# Side-chain replacements in a minibinder against an SprT-like protein

The target was an SprT-like domain-containing protein from Chromatiaceae. Its site combined a histidine-rich patch, exposed strands and many arginines.

Target sequence: MTGKSITGGTMAIPAEHAAARTGALLREAETWLHLAMPQVEIRFDLRGTAAGQARMRNASSAIIRYNATLLDLHPTEFIAETVPHEVAHVVAFVQHGPRIRPHGPEWQAVMHYFGVEPSRCHRYDVSRLRTRSLQRFLYRCSCGTHEISSIRHNRICRQGTVYLCRRCHQPLRHEIDLRG

Starting minibinder, 67 residues: MKVEIDKKNKIVKIFRPTNDEKKIDEFLEEFAEENGEDFFAVYYDENGNVDDIVALYGPEDDIYKLQ

Every structure and every effect on binding described here was computed, and none was measured. Each variant carried one replacement in the binder and was compared with the template, meaning the best design up to that point, beginning with the starting sequence.

## 1. D to H at position 38

The binder's loop residue D38 lay against target P102 and H103, hydrogen-bonded to H103 and formed a salt bridge with R120. Histidine here was a probable large impairment to binding. The variant had no reliable pose, but losing a small, negative side chain beside an arginine was a plausible cause.

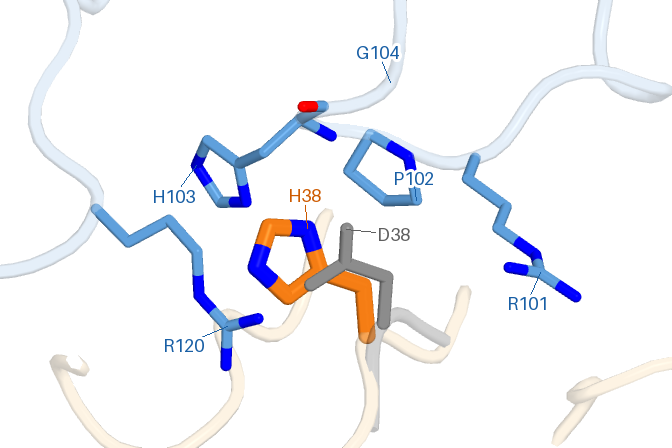
D to H at position 38, overlaid on the template's pose near target P102, H103 and R120, with the old side chain gray, the new one orange and target residues blue. Only one of the repeated predictions is pictured each time, with dashes for its possible hydrogen bonds; a bond that most other predictions lack is treated as absent in the text.

## 2. E to V at position 29

E29, in the binder's first helix, hydrogen-bonded to target T49. Valine was predicted to weaken binding greatly, and no dependable pose emerged. Its short, branched side chain cannot hydrogen-bond and suits helices poorly, either of which may have mattered.

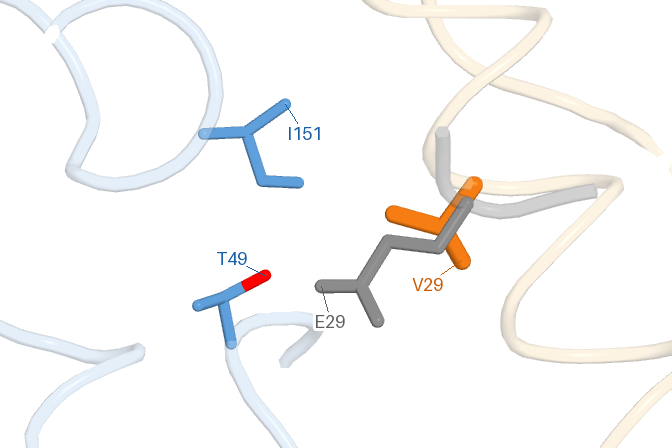
E to V at position 29, overlaid on the template's pose near target T49 and I151.

## 3. D to Y at position 52

D52, on the binder's fourth strand, formed salt bridges with target R55 and R57. With tyrosine swapped in, the design ended up a weaker predicted binder. Its placement was uncertain, though a neutral ring presumably could not replace the attraction between a carboxylate and those arginines.

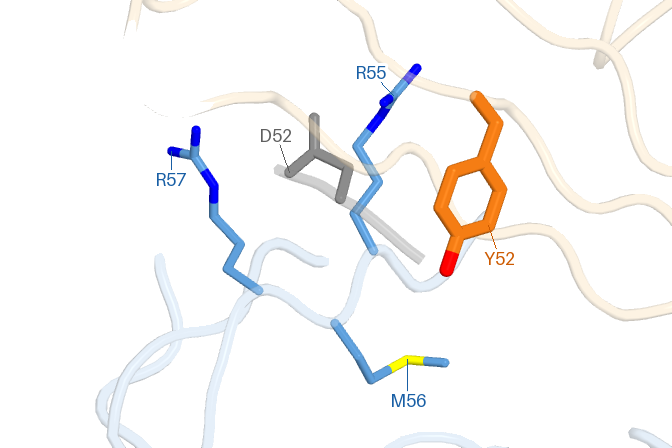
D to Y at position 52, overlaid on the template's pose near target R55, M56 and R57.

## 4. F to V at position 40

F40, on the binder's third strand, rested against target P98, I100 and P102. Relative to the template, valine was likely detrimental to binding. No trustworthy pose was found; valine may have been too short to cover this nonpolar patch.

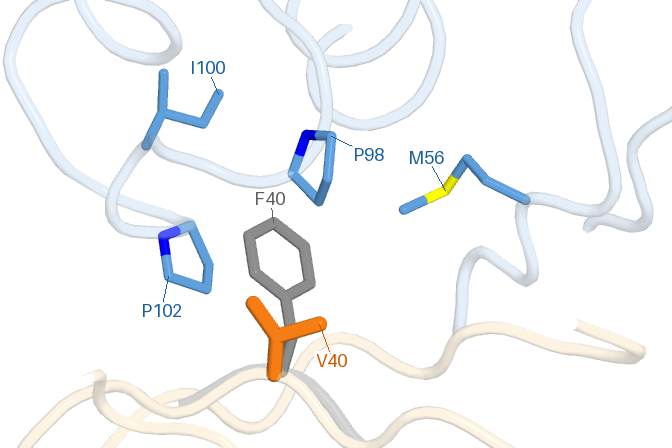
F to V at position 40, overlaid on the template's pose near target P98, I100 and P102.

## 5. D to W at position 38

The template's D38 still engaged target P102, H103 and R120. Modelling tryptophan suggested far poorer binding, again without a settled pose. Both rings tried here were larger than aspartate and lacked its negative charge, so size and charge could not be separated as causes.

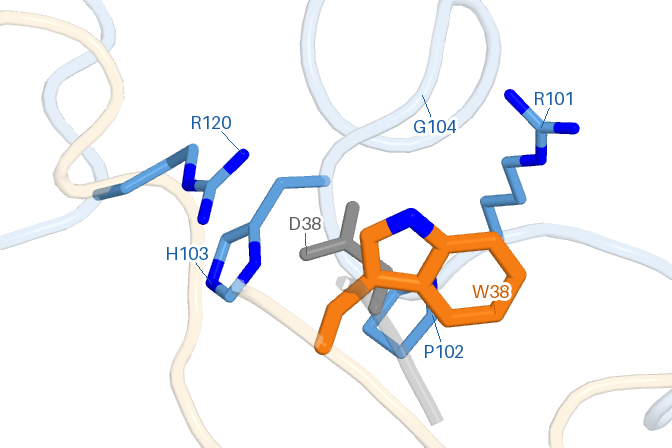
D to W at position 38, overlaid on the template's pose near target P102, H103 and R120.

## 6. Y to H at position 57

Y57, on the binder's fourth strand, hydrogen-bonded to target E86 and leaned on H103. Histidine was a probable large improvement in binding, and this variant became the template.

H57 hydrogen-bonded to target H85, H89 and the backbone of G52, while lying against H85 and H103. The binder's A55 also gained a backbone hydrogen bond with target A54. A smaller polar ring apparently fitted among the target's histidines and let the neighboring strands pair more closely.

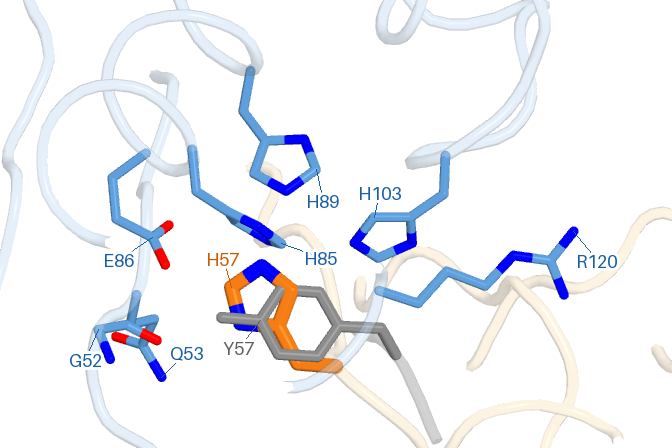
Y to H at position 57, with target G52, H85, E86, H89 and H103.

## 7. H to L at position 57

The binder's new H57 touched target G52, H85, H89 and H103. Leucine was expected to weaken binding severely and yielded no credible pose. Leucine is also compact but has no polar side-chain atoms, suggesting that this pocket needed hydrogen bonding as well as a suitable size.

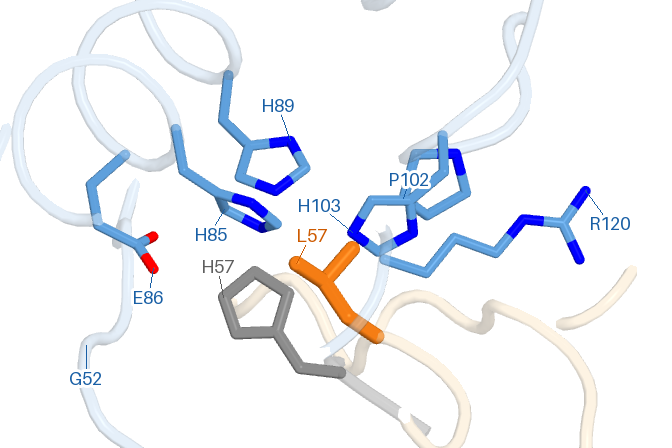
H to L at position 57, overlaid on the template's pose near target G52, H85, H89 and H103.

## 8. K to I at position 65

K65, on the binder's fifth strand, lay against target T161 and Y163. With isoleucine, predicted binding ended up much like the template's, and lysine stayed.

I65 touched the same residues, so a hydrocarbon surface seemed sufficient without the charge. Elsewhere, the binder's E34 moved from target R155 to I151, and its E33 lost a hydrogen bond to target S149.

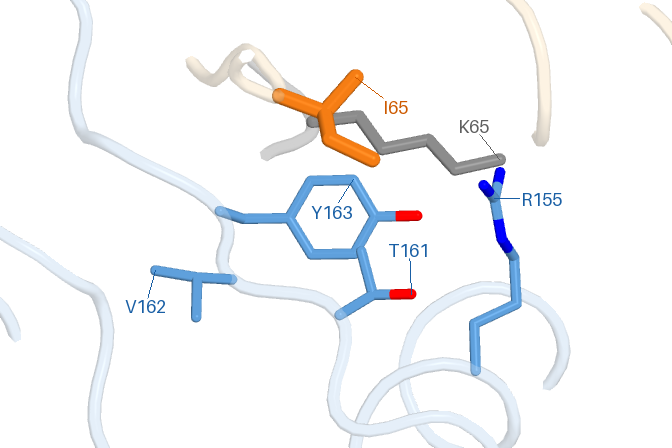
K to I at position 65, with target T161 and Y163.

## 9. Y to D at position 64

The binder's Y64 paired through its backbone with target L164, lay along L164, C165 and R166, and hydrogen-bonded to H169. Aspartate was likely neutral for binding and was not adopted.

D64 kept the backbone bond and exchanged the ring's contacts for a salt bridge with target R166. The new charge pair may have offset what was lost.

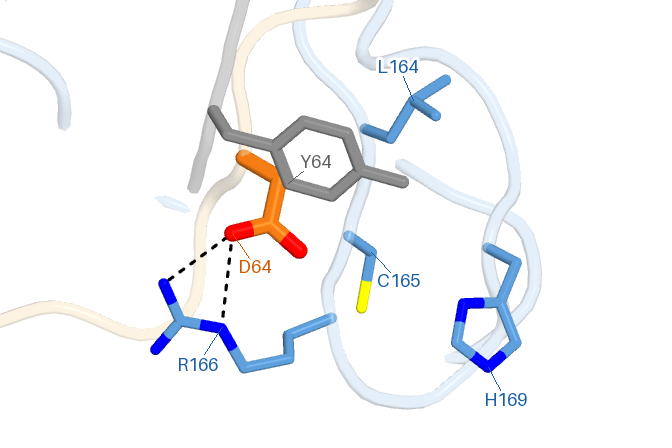
Y to D at position 64, with target L164, C165, R166 and H169.

## 10. G to V at position 58

G58, in the loop after the binder's fourth strand, only grazed target R120 and C121. Modelling valine suggested better binding, and the template now carried both H57 and V58.

V58 formed a backbone hydrogen bond with target H122. Valine favors an extended backbone, so it may have held the loop in a shape suited to pairing. Contacts also shifted along the binder's first helix: E21 and E33 gained salt bridges with target R43 and R130, respectively, although E21 came near the like-charged target D45. Hydrogen bonds from binder E29 to target T49 and from binder E33 to target S149 disappeared.

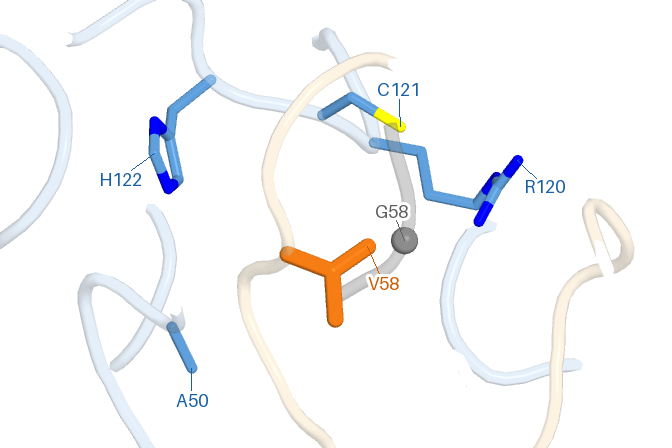
G to V at position 58, with the template overlaid on the variant's pose near target R120, C121 and H122.

## 11. H to Y at position 57

In the updated template, H57 paired with the backbone of target A51 and G52, hydrogen-bonded to H85, and nestled against T82, C121 and H122. Restoring tyrosine was a probable impairment to binding.

Y57 touched only target A50. The binder's E29 regained its hydrogen bonds to target T49, but the salt bridges to target R43 and R130 vanished. The longer ring seemingly could not occupy the histidine's place.

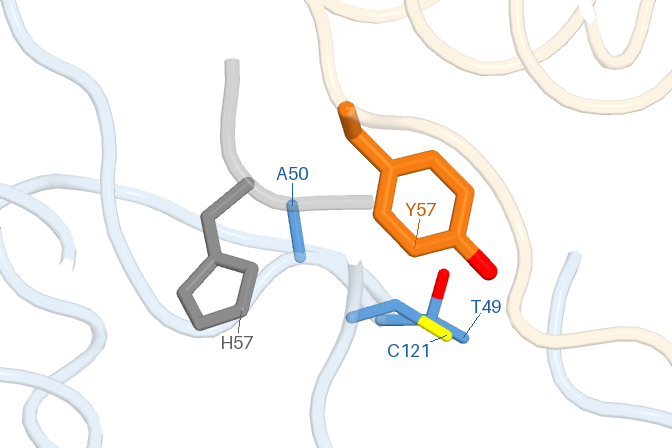
H to Y at position 57, with the template overlaid on the variant's pose near target T49, A50 and C121.

## 12. I to R at position 53

I53, on the binder's fourth strand, made a backbone hydrogen bond with target M56 and touched P98. Arginine was predicted to leave binding about as it was, so the template stood.

R53 preserved both contacts, suggesting that side-chain identity mattered little here. Elsewhere, binder Y43 met target R55, binder E29 hydrogen-bonded to target T49, and binder F40 lost touch with target I100.

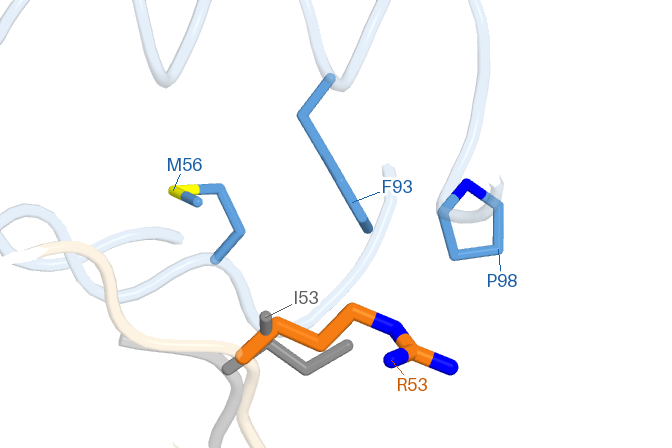
I to R at position 53, with target M56, F93 and P98.

## 13. P to I at position 59

The binder's loop residue P59 sat against target T49, H122 and V126. Swapping in isoleucine produced a weaker predicted binder.

I59 made no consistent contact with the target. The binder also lost the salt bridge from E21 to target R43 and the backbone hydrogen bond from G36 to target R120, although its E29 bonded to target T49 again. Proline's rigidity may have helped keep the loop seated.

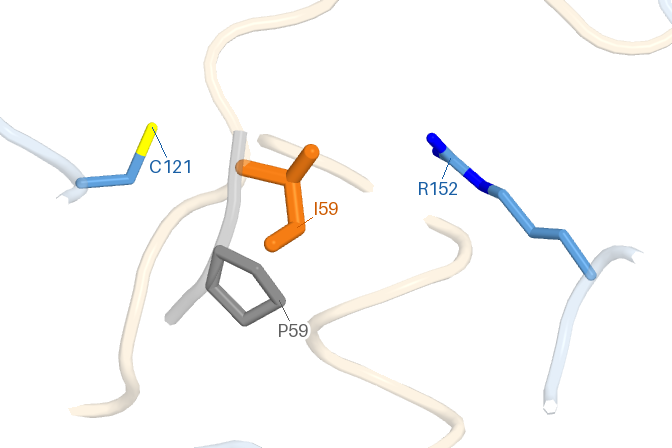
P to I at position 59, with the template overlaid on the variant's pose near target C121 and R152.

## 14. I to V at position 53

The template's I53 still paired with target M56 and touched P98. Valine was likely neutral for binding, and isoleucine remained.

V53 kept the backbone bond and leaned on target F93 instead. Together with the arginine result, this implied that the position contributed mainly through its backbone.

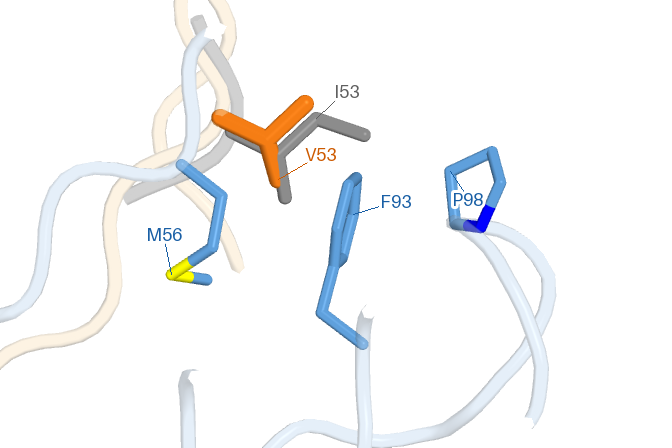
I to V at position 53, with target M56, F93 and P98.

## 15. E to F at position 29

By now the binder's E29 rested against target T49 without a hydrogen bond. Modelling phenylalanine suggested much poorer binding.

F29 lay against target A50, and binder E34 touched target R155, while the links from binder E21 to target R43 and from binder G36 to target R120 were lost. Since valine had also fared badly, a polar or negative side chain seemed preferred, though the contacts did not fully explain the size of the effect.

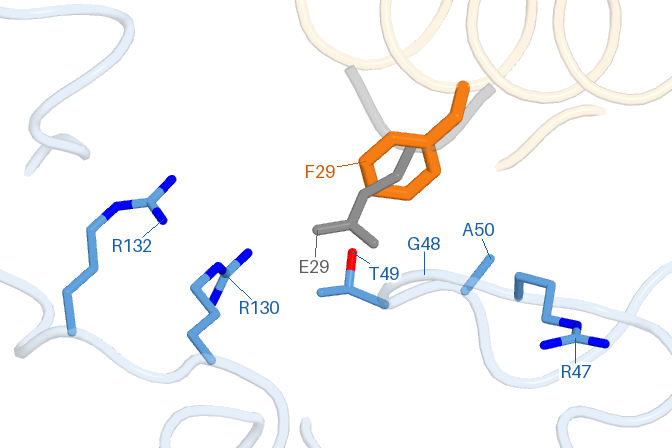
E to F at position 29, with target G48, T49, A50 and R130.

## What this target wants from a binder

The best design combined Y to H at position 57 with G to V at position 58. Its predicted binding was far better than the starting design's, and its modelled interface was confident.

Final sequence: MKVEIDKKNKIVKIFRPTNDEKKIDEFLEEFAEENGEDFFAVYYDENGNVDDIVALHVPEDDIYKLQ

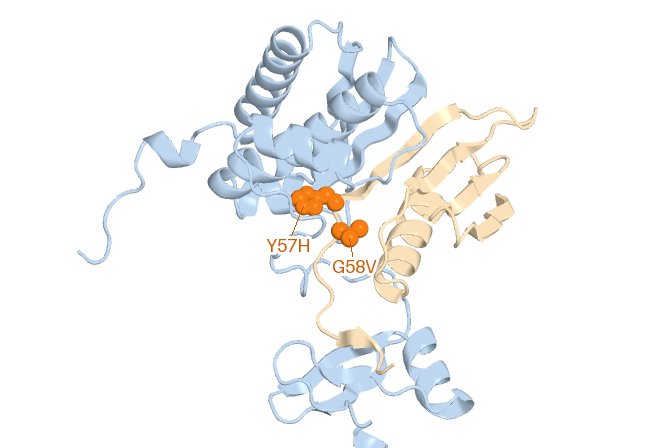
The final complex, with the target pale blue, the binder pale orange and the side chains that differ from the start as orange spheres.

The predictions favored a compact, hydrogen-bonding histidine at binder position 57, beside target H85, followed by V58 and P59 to set the loop against target H122. They also favored acidic side chains at binder positions 29, 38 and 52 on this arginine-rich surface, and a large nonpolar ring at position 40, against target I100 and P102.

Backbone pairing ran along target A51 to M56 and V162 to R166. Within the binder's paired stretches, positions 53, 64 and 65 tolerated the replacements tried, without predicted gain.

The predictions argued against replacing those acidic residues with the nonpolar or aromatic side chains tried, shrinking F40 to valine, exchanging P59 for isoleucine, or putting leucine or tyrosine at position 57.